The starting design is a 63-residue minibinder that lays two helices against a DUF3168 domain-containing protein from Nocardiopsaceae. All structures and outcomes here are computed predictions, not experimental findings.

Target: MSSSTTPARRPVADIQTALYQRLTAPDADLGAAVYDYVPEPDDASWPYVTIGEAIETPANAHDFLGRDTTLYLNVWSRYRGFAEANAVANQLTALLDHRPAELNVGPGQYVTSVRFEFSQTLRDGEDPRIRRVAIRFRIRTAQT

Starting design: SFIDSLPFVTPEQRELLRLYWDAIVEKAARGDAASRREAREYVEAFLSLLVQFYRHYLERQRQ

On binder helix 1, Leu16 and Tyr20 cover target Ala142, with Tyr20 also meeting target Leu65. Helix 2 crosses the target strand bearing Tyr110 and Thr112, while binder Glu41 and Glu44 pair with target Arg140 and Arg115. Each round mutates the running best, initially this design.

Q: How does S5R+E41D+A45Q+S48A fare?

A: It underperforms the start by a wide margin in silico, with no reliable placement on the target. Binder Ala45 sat against target Thr112, where glutamine may be awkward, and Ser48 loses the hydroxyl that bonded to the target Val111 backbone. No single mutation can be blamed.

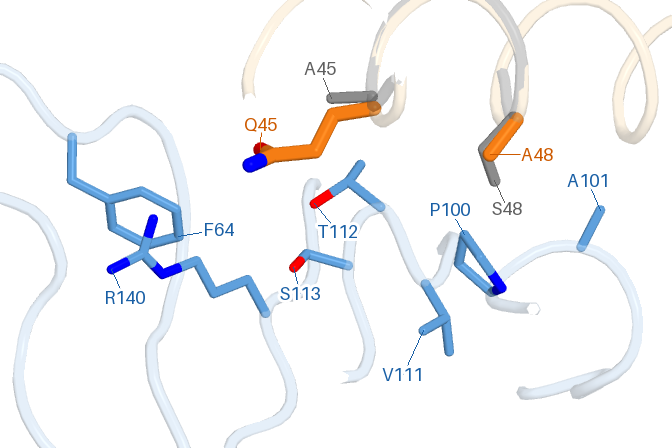
A45Q and S48A overlaid on the earlier pose, with old side chains gray, new ones orange and target residues, including Val111 and Thr112, blue. Only one of the repeated predictions is pictured each time, with dashes for its possible hydrogen bonds; the description keeps to bonds found in a majority of the models.

Q: What comes of L16I+A23V+K27R+E38K?

A: This variant also falls far behind in silico, and its position is uncertain. Binder Leu16 rested on target Ala142 and Thr144, a fit that isoleucine's earlier branching might disturb. Removing the like-charge pairing of binder Glu38 and target Asp63 does not rescue the set.

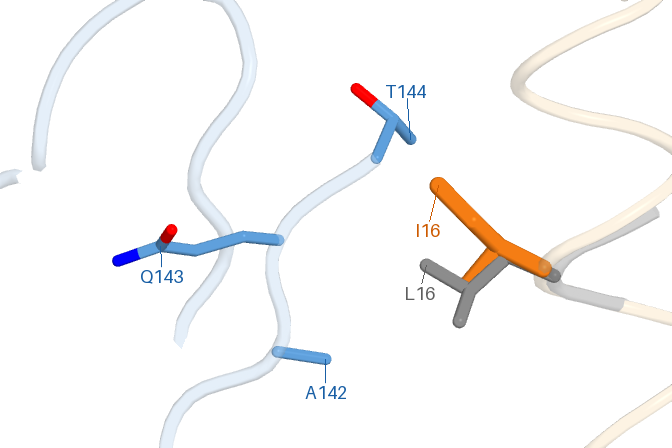
L16I on the earlier pose, near target Ala142 and Thr144.

Q: What about L19F+E44Y+L49I+H56D?

A: It underperforms heavily, and no convincing complex emerges. Tyrosine cannot reproduce binder Glu44's salt bridge to target Arg115, while Leu49 and His56 both lay against target Tyr110. Disturbing either patch could matter.

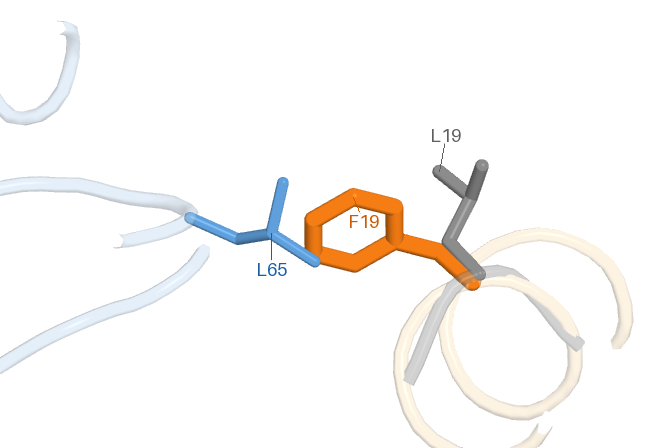
L19F on the earlier pose, beside target Leu65.

Q: What does E41D do alone?

A: It outperforms the start in silico and becomes the running best. Shorter by one carbon, this helix 2 acid switches its salt bridge from target Arg140 to Arg115, which may better suit its reach. The first round's loss therefore seems to involve the accompanying mutations.

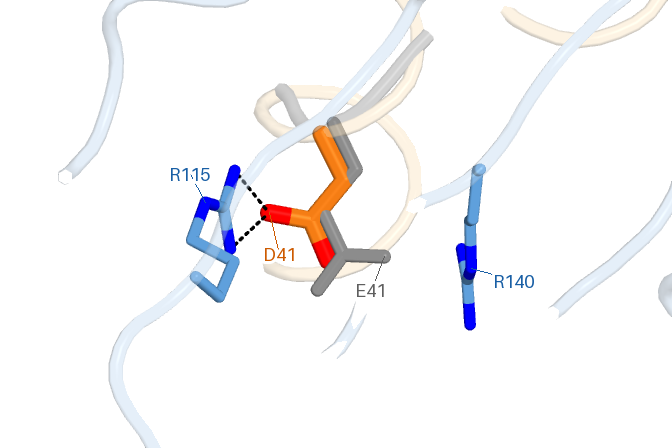
E41D with target Arg115 and Arg140.

Q: How does Y20M compare?

A: It greatly underperforms the running best. Binder Tyr20 touched target Leu65 and Ala142 and hydrogen-bonded to the Leu65 backbone; methionine, lacking both ring and hydroxyl, holds no lasting contact. Binder Ser48 and Val51 lose contacts too, suggesting that the tyrosine helps seat both helices.

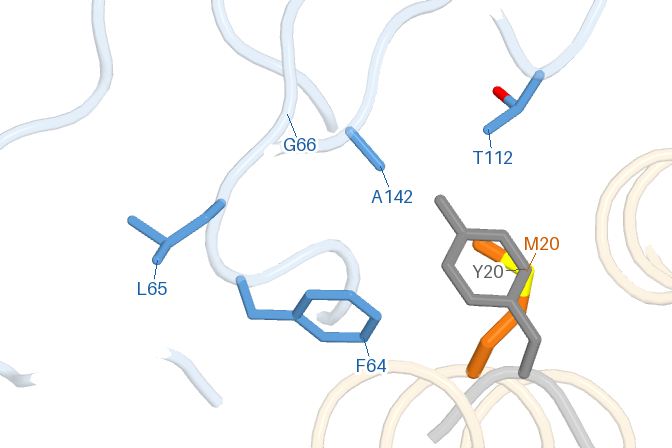
Y20M with target Phe64, Leu65 and Ala142.

Q: Where does A23I+K27Y+A45N+Q52W land?

A: Far below the running best in silico, without a dependable bound arrangement. In the running best, binder Lys27 pairs with target Asp63 and Gln52 bonds to the target Val111 backbone. Aromatic replacements remove that charge and amide, although added bulk at positions 23 and 45 may also contribute.

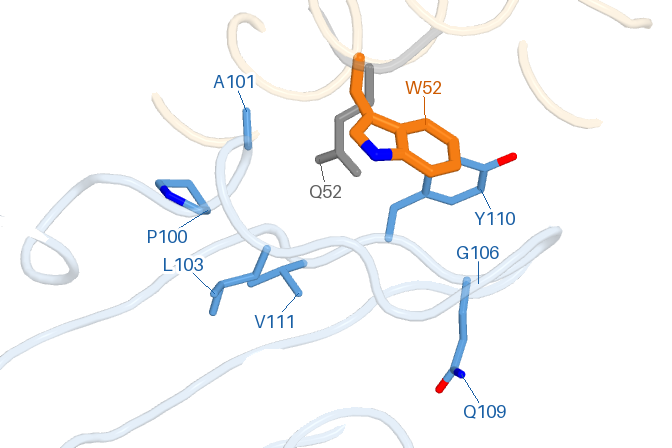
Q52W on the earlier pose, near target Ala101, Tyr110 and Val111.

Q: What happens with E12T+L16W+E38K+Y42I?

A: The design underperforms severely and cannot be placed with confidence. Tryptophan may be too large for binder Leu16's spot on target Ala142. Isoleucine also lacks the hydroxyl of binder Tyr42, which bonded to the target Asp63 backbone.

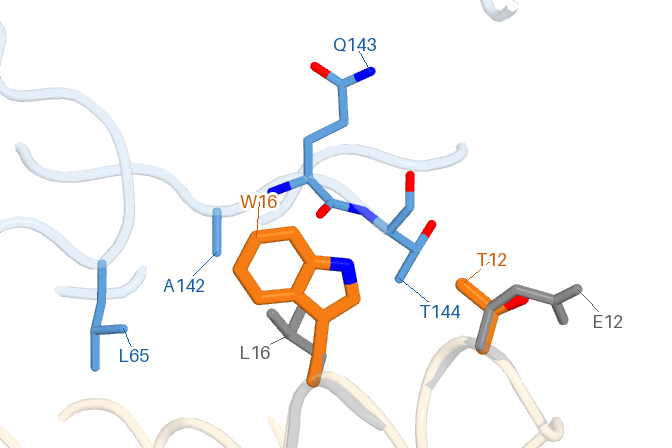
L16W and E12T on the earlier pose, near target Ala142 and Thr144.

Q: And Q52W by itself?

A: It underperforms in silico. The helix 2 tryptophan keeps contact with target Ala101 and Tyr110 and reaches Leu103 and Asn104, but gives up the bond to the Val111 backbone. Binder Tyr20, Glu44 and Ser48 also lose their earlier hydrogen bonds, and new contacts elsewhere apparently do not compensate.

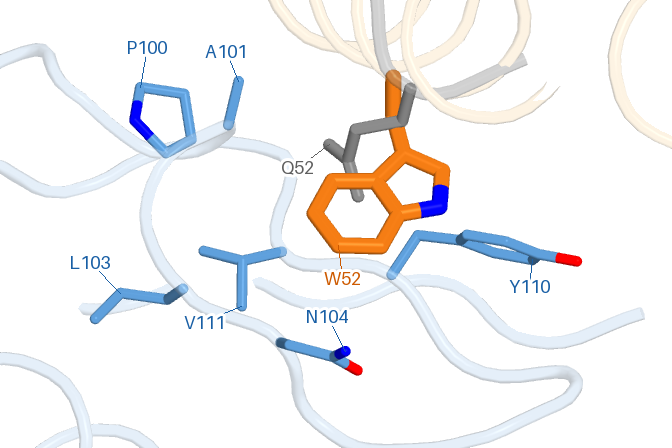
Q52W with target Ala101, Leu103, Asn104 and Tyr110.

Q: What is the effect of K27Q?

A: This mutation underperforms too. On helix 1, Lys27 formed a salt bridge with target Asp63, whereas neutral glutamine only grazes target His62. Binder Tyr42 gains contact with that histidine, but a positive charge near this loop appears more useful.

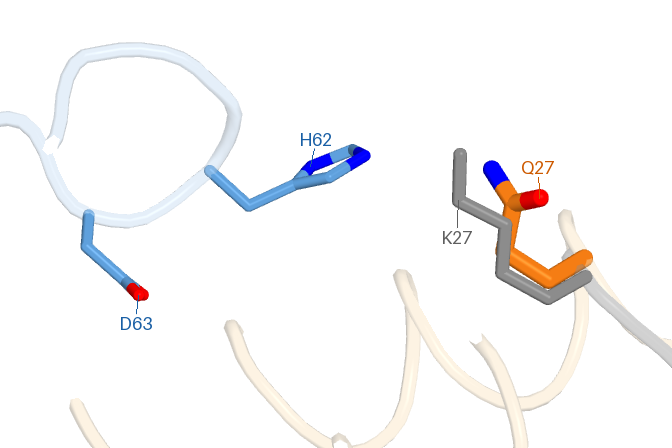
K27Q with target His62 and Asp63.

Q: How does Q52E turn out?

A: It underperforms by a large margin, leaving the docking unresolved. Glutamate resembles binder Gln52 in shape but cannot donate a hydrogen bond to the target Val111 backbone. Burying its charge against target Ala101 and Tyr110 is probably costly as well.

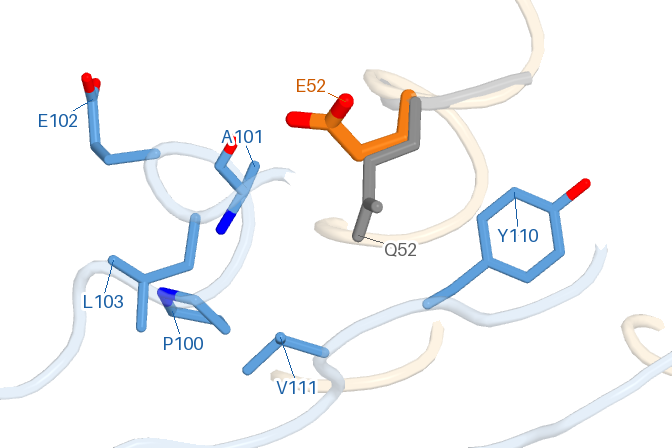
Q52E on the earlier pose, near target Ala101, Tyr110 and Val111.

Q: What follows from E15A+E44D+A45Q+V51I?

A: A steep drop in silico, with no trustworthy complex. Shortening binder Glu44 may pull it away from target His98 and Arg115. A45Q, facing target Thr112, appears in a second losing set, but its own effect is not isolated.

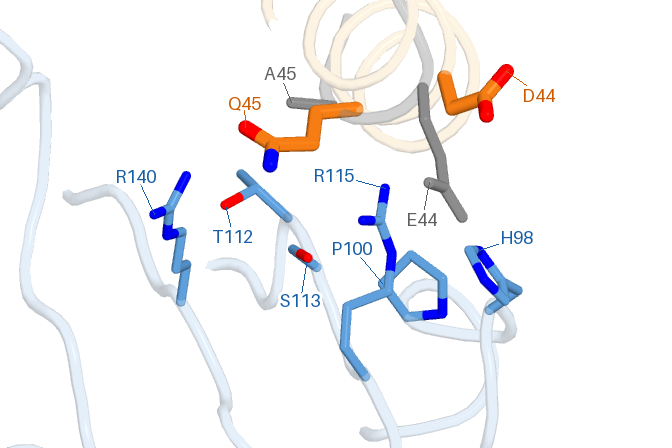
A45Q and E44D on the earlier pose, near target His98, Thr112 and Arg115.

Q: How does R30L+E38W+S48Q+R55E perform?

A: It trails the running best by far, and its placement is unclear. Glutamine may crowd the spot where small binder Ser48 met target Pro100. R55E also reverses the charge of a residue that bonded to the target Ala101 backbone.

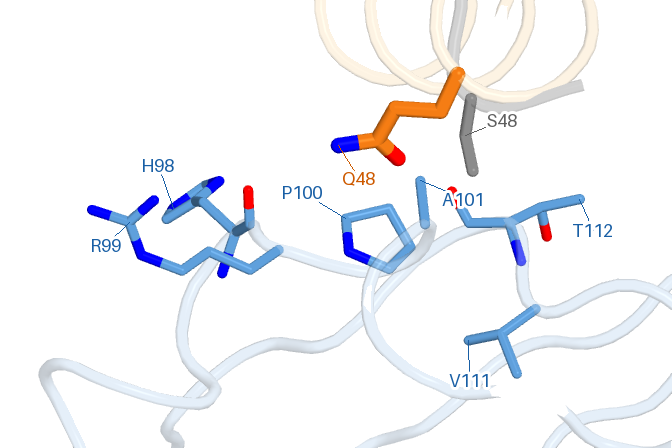
S48Q on the earlier pose, near target Pro100 and Val111.

Q: What does Q13L+E38H+L49F+V51S bring?

A: It underperforms sharply, again with no settled position. Phenylalanine may overfill binder Leu49's place on target Tyr110 and Thr112, while serine offers target Ala101 less nonpolar surface than binder Val51 did.

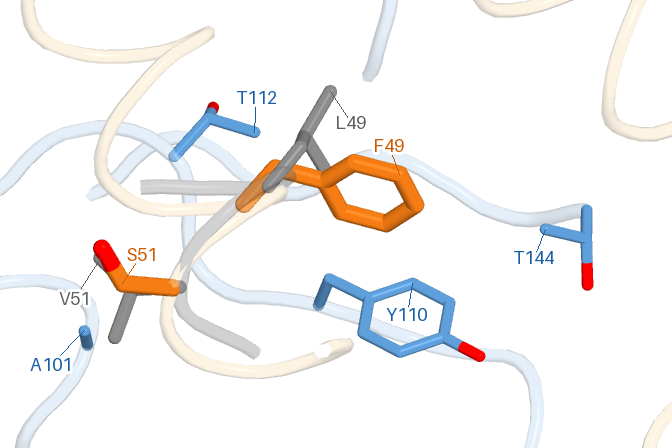
L49F and V51S on the earlier pose, near target Ala101, Tyr110 and Thr112.

Q: What about A45E+S48A+Q52N+H56E?

A: It outperforms the running best in silico, and all four helix 2 mutations carry forward. Where alanine simply touched target Thr112, binder Glu45 hydrogen-bonds to it, lies against target Ser113 and pairs with target Arg140. Binder Glu56 keeps histidine's contact with target Tyr110 and adds a hydrogen bond.

Binder Ala48 and Asn52 lose the bonds to the target Val111 backbone, but Ala48 nestles against target Pro100 and Thr112, and Asn52 stays on Tyr110. The new polar contacts plausibly outweigh the losses, though credit belongs to the set.

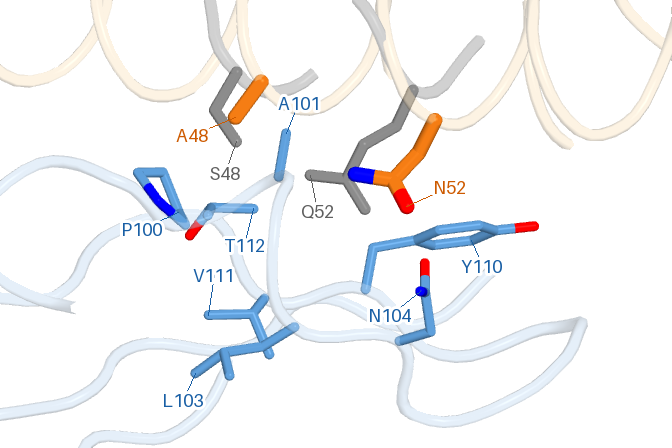
Q52N and S48A with target Pro100, Tyr110, Val111 and Thr112.

Q: How does L19R+A23V+E26R+F46V fare?

A: It outperforms in silico and takes over as the running best. On helix 1, Arg19 trades leucine's packing against target Phe64 and Leu65 for a bond to the Phe64 backbone. Two previously unengaged positions join in: binder Val23 meets target Asp63 and Leu65, and Arg26 forms a salt bridge with that aspartate. Binder position 46 stays off the interface, so a better match to this loop is the likelier explanation.

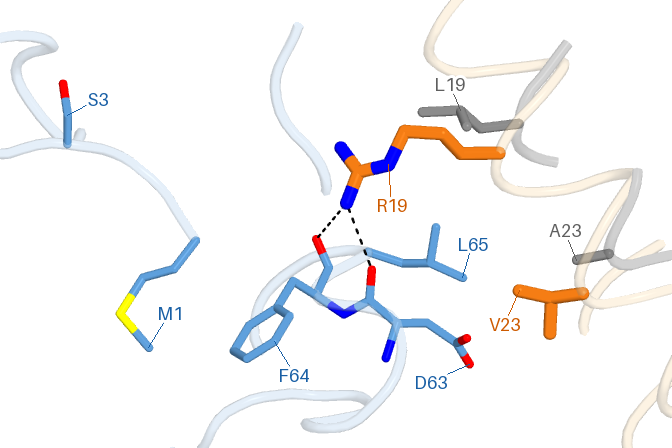
L19R and A23V with target Asp63, Phe64 and Leu65.

Q: What happens with R19L+R26E+E45D+V46F?

A: It underperforms in silico and is not kept. Reverting binder positions 19 and 26 removes the bond to target Phe64 and the salt bridge to target Asp63. Binder Asp45 retains its polar links to target Thr112 and Arg140 but no longer packs against Ser113 or Arg140, and binder Phe46 makes no stable contact. Either helix could account for the decline.

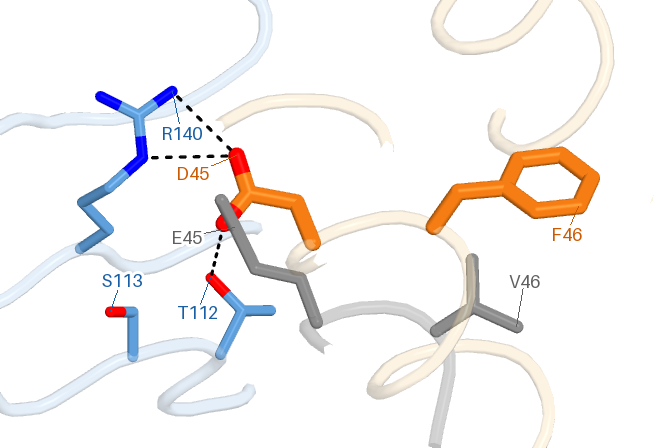
E45D and V46F with target Thr112, Ser113 and Arg140.

The overall best is L19R+A23V+E26R+E41D+A45E+F46V+S48A+Q52N+H56E, which far outperforms the start in silico and has a confidently predicted interface.

Final design: SFIDSLPFVTPEQRELLRRYWDVIVRKAARGDAASRREARDYVEEVLALLVNFYREYLERQRQ

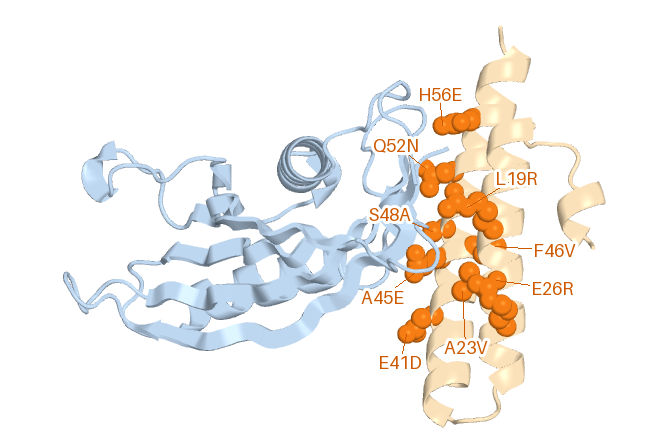
The final complex, with the target pale blue, the binder pale orange and side chains that differ from the start as orange spheres.

The predictions favor a binder that combines close packing with matched charges. On helix 1, they favor Leu16 and Tyr20 over target Ala142, with that tyrosine, Val23 and helix 2's Tyr42 around target Leu65. The same target loop suits a hydrogen-bond donor at binder position 19 and a positive side chain, such as Arg26, near its Asp63.

On helix 2, they favor acids at 41, 44 and 45 facing target Arg115 and Arg140, with aspartate preferred to glutamate at 41. Small Ala48 fits against target Pro100, while binder Val51 and Arg55 meet target Ala101. Binder Leu49, Asn52, Phe53 and Glu56 surround target Tyr110 with packing and a hydrogen bond.

The clearest things to avoid, each tested alone, are methionine for Tyr20, glutamate or tryptophan at binder position 52, and leaving target Asp63 without a positive partner. Extra bulk at binder positions 16, 48 and 49 also looks unfavorable, though that evidence comes only from combined mutations.